The target was a PTS EIIB type-1 domain-containing protein, from a family involved in bacterial sugar uptake. The site was a largely helical surface with adjoining loops, and the binder was a nanobody (VHH).

Target sequence: MASKAEKIVAGLGGLDNIEEVEGCITRLRTEVHDASLVDEAALKAAGAHGVVKMGTAIQVVIGTDADPIAAEIEDMM

Starting nanobody: QVQLVESGGGMVQPGGSLRLSCAASGFPFSLYSMSWVRRAPGKGPEWVSTIYVLNGYTDYADSVKGRFTISRDNAKNTLYLQMNSLKPEDTALYYCAKRERTGGELSDYWGQGTQVTVSS

The predicted pose of the binder on its target:
């Protein structure tokens, strides 16, 4: 069964699509290689309250577990 | 550490079919996009197809569209290529490839390949 962090990674297009990830209070601040691989519906299904795309900079609003989720993703990388 | 082992190649007549497999280990297979690349005799590598992480999104080179189908089984860490309506120009050594994380640089990891030969 996929974890919340793994579901978020999939919604960001996979580990190969993530350049950087950082927790910021309630948001994951990410940089991706190809924004067209970012699936907003999948991110919302994984628990995101919102997704902001600004080119390849993707912010995922996930709540107060942003820092532990970012750490989990960094450990996968 | 990362291992990719291709299989399923062989000799087939034009119009025939083959199914290639790629057994993957040493990385979280389900979280990476996977590709097939082929190398015909005396030529450089040619991208064939990519399957992405989510929703089975796939992409194909124009030369194989409609004839080849890429798929994956994440539970078995296995990538597949179903090749139908094979042509002599499909003769090549077929490799599966894992896309590496890089800052925009192309990086691939290739197995040893499986030979596909299409001739009458």
């Amino acid at each position: 069964m996929a974890s919340k962090a793994e579901k978020i990674v999939a919604g960001l297009g996979g580990l190969d699509n993530i350049e950087e990830v950082e927790g910021c209070i309630t948001r994951l601040r990410t940089e991706v290689h190809d924004a067209s691989l970012v699936d907003e519906a999948a991110l919302k299904a994984a628990g995101a309250h919102g997704v902001v795309k600004m080119g390849t900079a993707i912010q995922v609003v996930i709540g107060t577990d942003a820092d532990p989720i970012a750490a989990e993703i960094e450990d996968m990388m | 550490q990362v291992q990719l082992v291709e299989s399923g190649g062989g000799m087939v007549q034009p119009g025939g079919s083959l199914r290639l497999s790629c057994a993957a280990s040493g990385f979280p297979f389900s979280l990476y996009s996977m590709s097939w690349v082929r190398r015909a005799p005396g030529k450089g590598p040619e991208w064939v197809s990519t399957i992405y992480v989510l929703n089975g999104y796939t992409d194909y080179a124009d030369s194989v569209k409609g004839r080849f189908t890429i798929s994956r089984d994440n539970a078995k860490n296995t990538l597949y290529l179903q090749m139908n309506s094979l042509k002599p120009e499909d003769t090549a050594l077929y490799y599966c490839a894992k896309r590496e994380r890089t800052g925009g640089e192309l990086s691939d990891y290739w197995g040893q390949g499986t030979q596909v030969t299409v001739s009458s």

Each mutant was compared with the template, meaning the best design up to that point. Numbering runs sequentially along each chain and follows no antibody scheme. However reasonable they look, the structures and binding effects were all computed rather than measured.

## Mutant 1: Y57R

Tyr57, in the binder's CDR2, only grazed target Asp39. Replacing it with arginine was predicted to be advantageous, and the mutant became the template. Arg57 hydrogen-bonded to the backbone of target Ser36 and lay against Leu37. These gains apparently outweighed binder Arg101 losing its contacts with target Asp16 and Glu19.

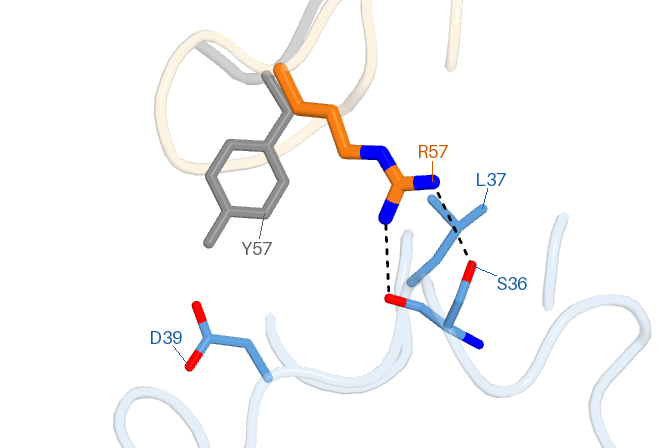
Y57R, with the old side chain in gray, the new one in orange, and target Ser36, Leu37 and Asp39 in blue. Here and below, any dashes link polar atoms that lie close in one sampled model; the discussion ignores those that don't recur across predictions.

## Mutant 2: R57K

Lysine replaced the arginine that reached target Ser36 and Leu37. The mutant scored below the template. Lys57 still met Leu37 but made no bond to Ser36, and binder Asn55 lost its hydrogen bond to target Asp39. Positive charge alone seemed insufficient without arginine's reach and hydrogen-bonding geometry.

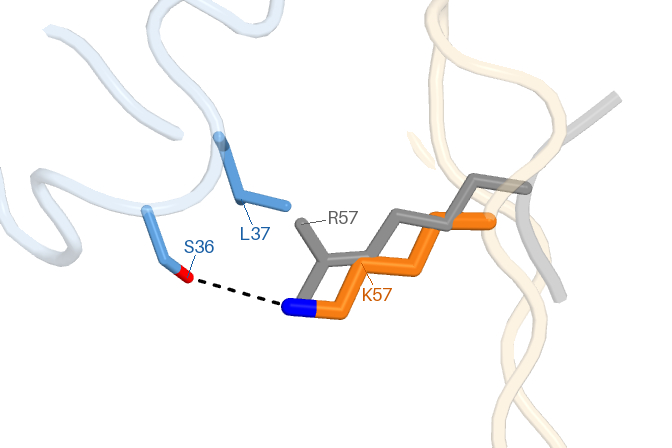
R57K beside target Ser36 and Leu37.

## Mutant 3: P28L

In CDR1, Pro28, which scarcely reached target Leu15, became leucine. Predicted affinity was higher, and the replacement was kept. Leu28 nestled against target Leu15 and Met76, probably burying nonpolar surface that the compact proline ring had left exposed.

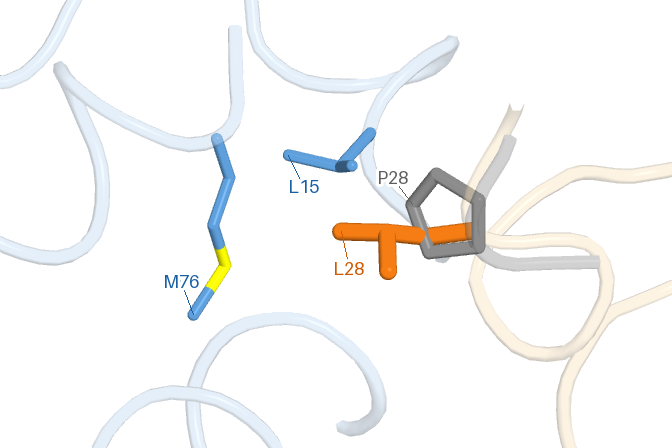
P28L with target Leu15 and Met76.

## Mutant 4: Y32Q

Tyr32 of CDR1 rested on target Leu15 and Asp16. Glutamine there was predicted to be tolerated, with no clear gain, so the template stood. Gln32 only brushed those residues, suggesting that the ring's packing contributed little.

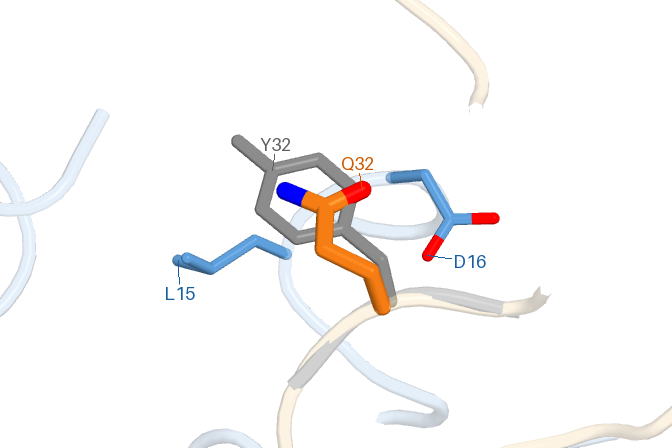
Y32Q next to target Leu15 and Asp16.

## Mutant 5: R99K

Arg99 in CDR3, lying against target Asp16, was exchanged for lysine. This mutant scored far above the template and took its place. Lys99 also met Asp16, while binder Arg101 gained a hydrogen bond to the backbone of target Leu15. The slimmer cation may have let the loop settle better, though the contacts hardly explained so large a gain.

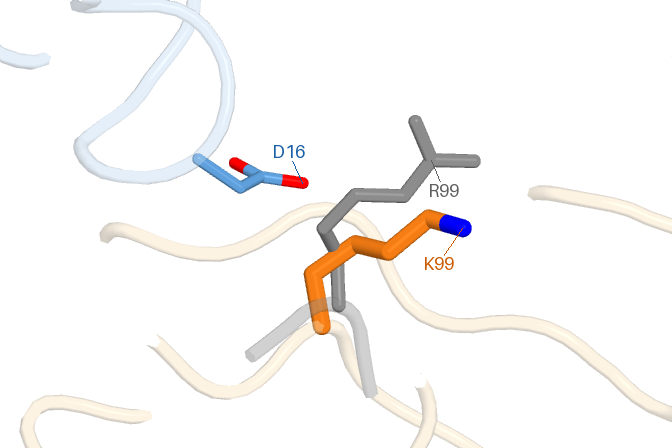
R99K alongside target Asp16.

## Mutant 6: L28P

Binder Leu28, in contact with target Leu15 and Met76, was returned to proline. The reversal was predicted to be harmful, and leucine stayed. Pro28 barely reached Leu15, and binder Leu31 lost touch with target Ala10. This again pointed to the value of covering the nonpolar patch.

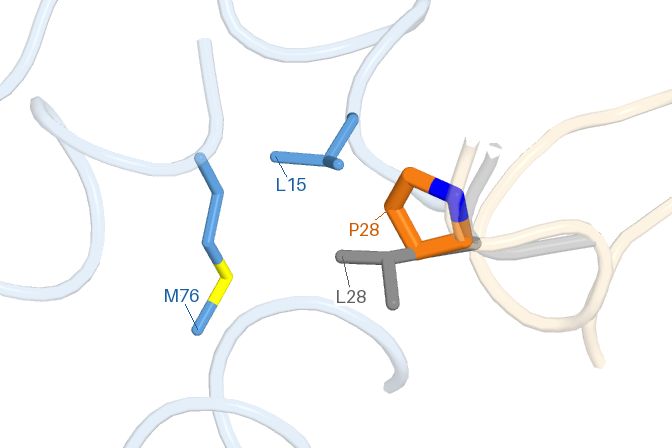
L28P near target Leu15 and Met76.

## Mutant 7: L31V

Leu31 of CDR1 sat among target Glu6, Val9, Ala10 and Leu15, sharing a main-chain hydrogen bond with Leu15. With valine, predicted affinity was much lower, and the template was retained. The complex could not be modelled reliably, so any loss of packing by the shorter side chain remained conjecture.

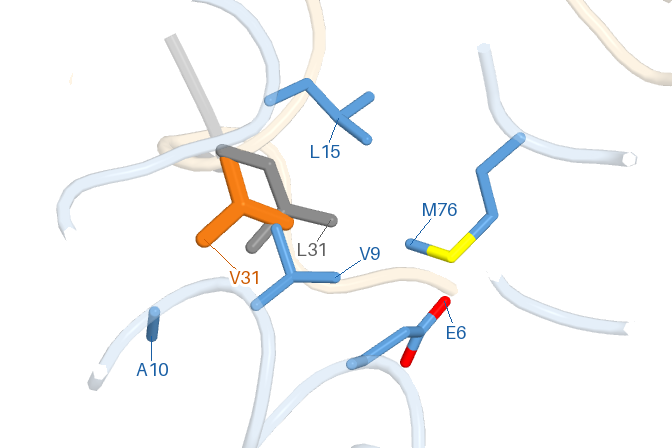
L31V with target Glu6, Val9, Ala10, Leu15 and Met76.

## Mutant 8: R57L

Leucine replaced binder Arg57, which by now hydrogen-bonded to both the backbone and side chain of target Ser36 and touched Leu37. This was predicted to be severely damaging and was not kept. Leu57 merely skimmed Leu37, and binder Leu106 parted from target His33. Leucine's side chain cannot form hydrogen bonds, which probably accounted for much of the cost.

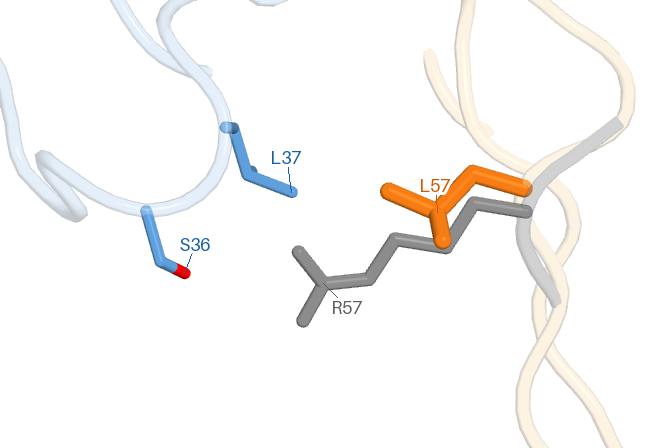
R57L beside target Ser36 and Leu37.

## Mutant 9: R101M

Arg101 in CDR3 hydrogen-bonded to the target backbone at Leu15 and Ile18 and leaned on Met77. The methionine mutant scored far below the template. No trustworthy binding arrangement emerged, but methionine offers length without hydrogen-bond donors, a plausible shortcoming opposite backbone carbonyls.

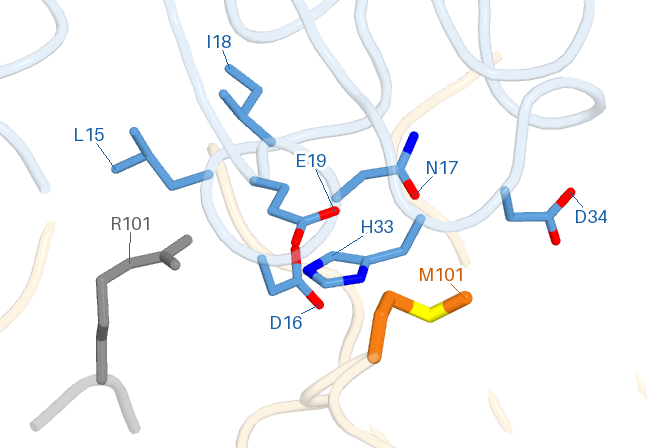
R101M laid onto the template's pose, with target Leu15 through Glu19, His33 and Asp34.

## Mutant 10: R101S

The same arginine, spanning target Leu15, Ile18 and Met77, became serine. Predicted affinity was far lower, so arginine remained. Ser101 hydrogen-bonded to target His33 instead, and binder Leu31 came away from target Glu6 and Ala10. Serine was presumably too short to reach arginine's partners.

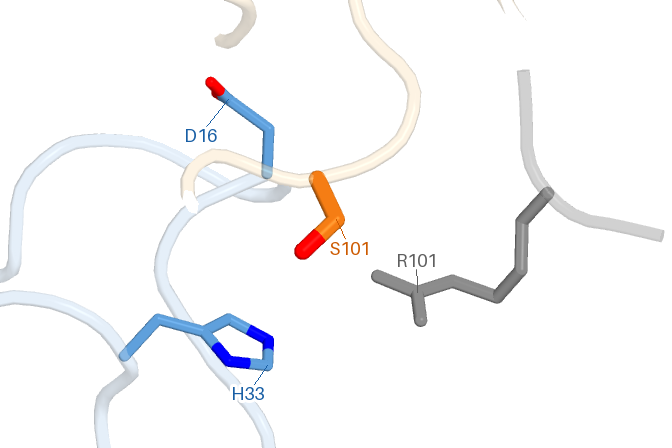
R101S with target Asp16 and His33, the old binder laid onto the new pose.

## Mutant 11: S33G

Ser33 of CDR1, whose backbone hydrogen-bonded to target Asp16, was changed to glycine. The replacement was predicted to be harmful and was dropped. The backbone bond survived, although binder Leu31 lost contact with target Ala10. Glycine may have made the loop too flexible.

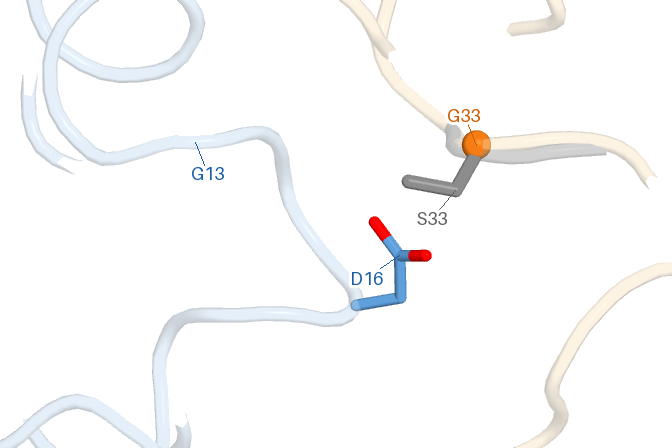
S33G near target Gly13 and Asp16.

## Mutant 12: S33N

Binder Ser33, with its main-chain bond to target Asp16, next became asparagine. This was predicted to be helpful and entered the template. Asn33 kept that bond, while its side chain lay against Asp16 and hydrogen-bonded to it and to the backbone of target Gly13. The amide likely suited this polar spot. Binder Leu31 again lost target Ala10, so that loss alone was unlikely to explain the glycine result.

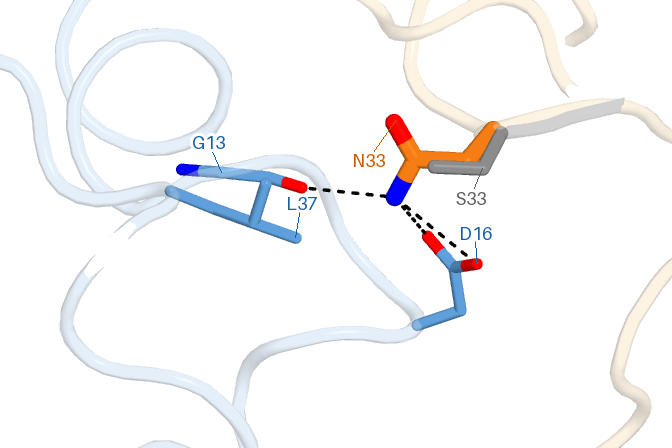
S33N among target Gly13, Asp16 and Leu37.

## Mutant 13: L54T

Leu54 in CDR2 touched target Ala10 and Asp39. With threonine there, the mutant scored below the template. Thr54 stayed against Asp39 and hydrogen-bonded to the backbone of target Leu37, but it left Ala10, and binder Val53 left target Gly13. The new bond apparently did not repay the lost packing.

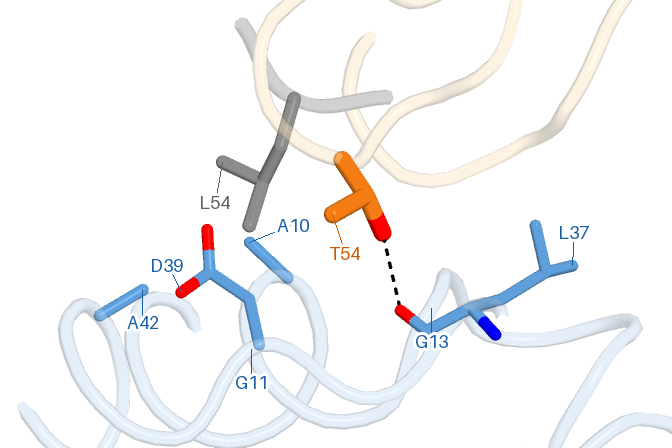
L54T with target Ala10, Gly11, Gly13, Leu37, Asp39 and Ala42.

## Mutant 14: R101L

In the current template, binder Arg101 bonded to the backbone of target Ile18 and touched Met77. Leucine in its place was predicted to be highly damaging and was rejected. Leu101 made only glancing contact with Met77, suggesting that a nonpolar side chain could not stand in for the long, hydrogen-bonding one.

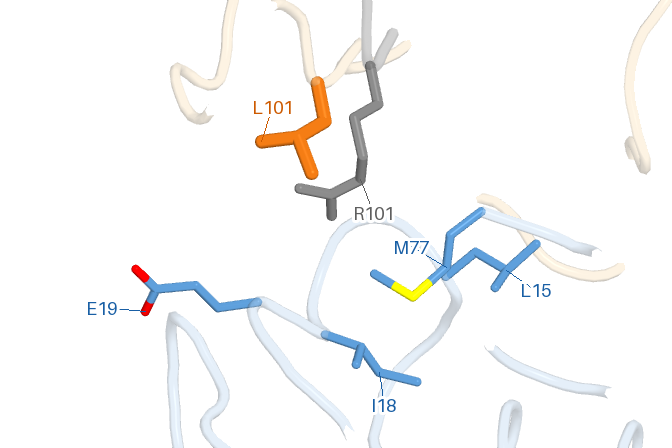
R101L beside target Leu15, Ile18, Glu19 and Met77.

## Mutant 15: L31V

Valine replaced binder Leu31 again, now with Asn33 present. The leucine had contacted target Glu6, Val9 and Leu15, with a main-chain bond to Leu15. The mutant scored far below the template. Val31 preserved all these contacts, while binder Leu28 traded target Met76 for Glu6. The shorter, beta-branched residue may have shifted CDR1, but the contacts did not account for the size of the drop.

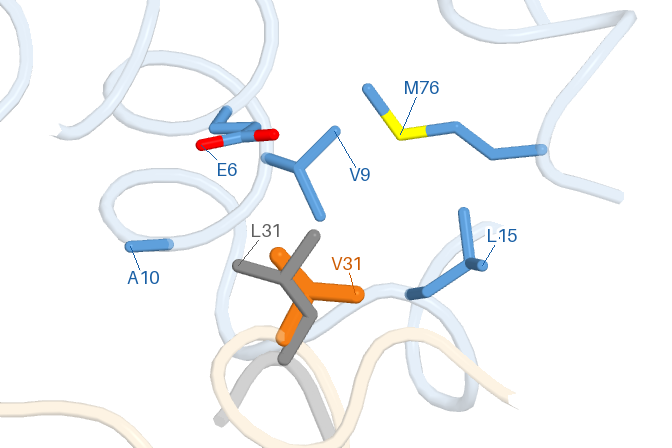
L31V among target Glu6, Val9, Ala10, Leu15 and Met76.

## Mutant 16: K99R

Binder Lys99, set against target Asp16, was changed back to arginine. Predicted affinity was lower, and lysine was retained. Arg99 hardly met Asp16, and binder Arg57 lost its bond to the backbone of target Ser36. With charge unchanged, the preference for lysine probably reflected fit.

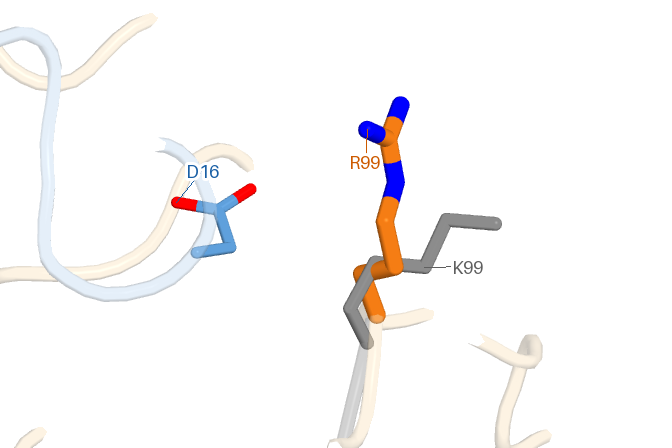
K99R next to target Asp16.

## Mutant 17: Y32M

Methionine replaced binder Tyr32, which covered target Leu15 and Asp16. The replacement was predicted to be harmless but no real improvement, so tyrosine stayed. Met32 contacted the same residues. As with glutamine, the aromatic ring appeared dispensable.

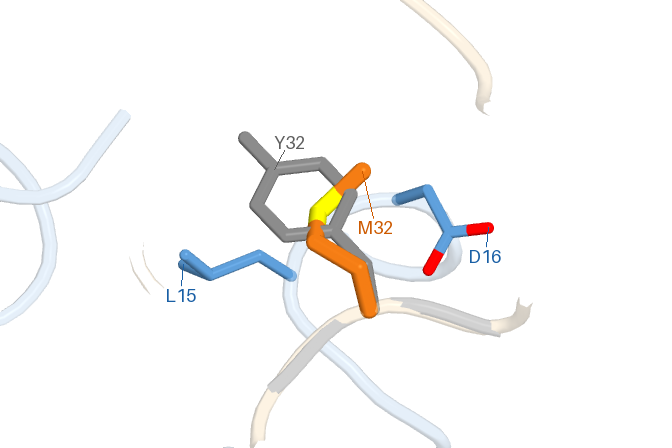
Y32M with target Leu15 and Asp16.

## Mutant 18: R101Y

Binder Arg101, engaging the target's Ile18 backbone and Met77, became tyrosine. This was predicted to be damaging, and the template was unchanged. Tyr101 lay on target Asp16 and His33 instead, while binder Arg57 lost its bond to target Ser36 and binder Leu106 left His33. The ring's packing may have partly compensated, since the penalty was smaller than with methionine, serine or leucine.

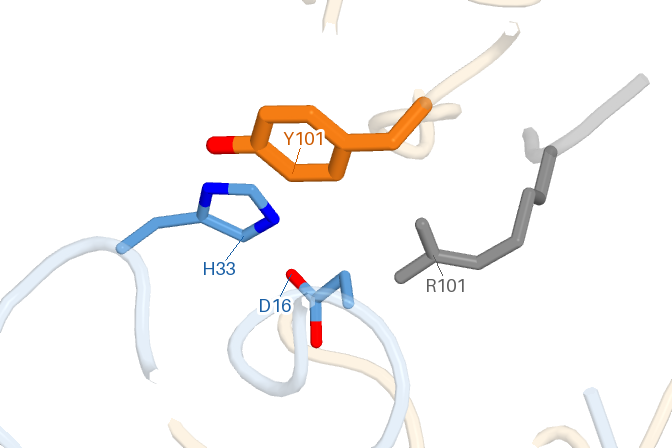
R101Y with target Asp16 and His33, the old binder laid onto the new pose.

## The resulting design and the target's preferences

The best design was mutant 12, carrying P28L, S33N, Y57R and R99K. It scored far above the starting nanobody, and its interface was predicted with confidence.

Final sequence: QVQLVESGGGMVQPGGSLRLSCAASGFLFSLYNMSWVRRAPGKGPEWVSTIYVLNGRTDYADSVKGRFTISRDNAKNTLYLQMNSLKPEDTALYYCAKKERTGGELSDYWGQGTQVTVSS

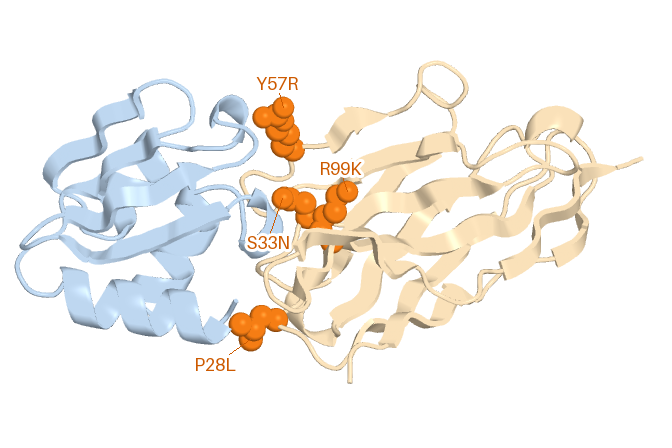
The final complex, with the target in pale blue, the binder in pale orange, and the side chains that differ from the start as orange spheres.

The predictions favored a binder that covered the nonpolar surface around target Leu15 and offered polar partners to Asp16 and nearby backbone. For packing, they preferred leucine at binder positions 28, 31 and 54, with Tyr52, Val53 and Leu106 adding contacts whose importance went untested. Around target Asp16, they preferred asparagine at binder position 33 and lysine over arginine at 99. At 57 and 101, they favored arginine, which could donate hydrogen bonds to the target backbone at Ser36 and Ile18, respectively. Position 32 accepted tyrosine, glutamine or methionine about equally.

The replacements most strongly disfavored were valine at 31, leucine at 57, and methionine, serine or leucine at 101. Proline at 28, glycine at 33, threonine at 54, lysine or tyrosine at 57, and tyrosine at 101 carried smaller but clear predicted costs. Matching charge or hydrophobicity was often not enough, as side-chain length and shape also appeared to matter.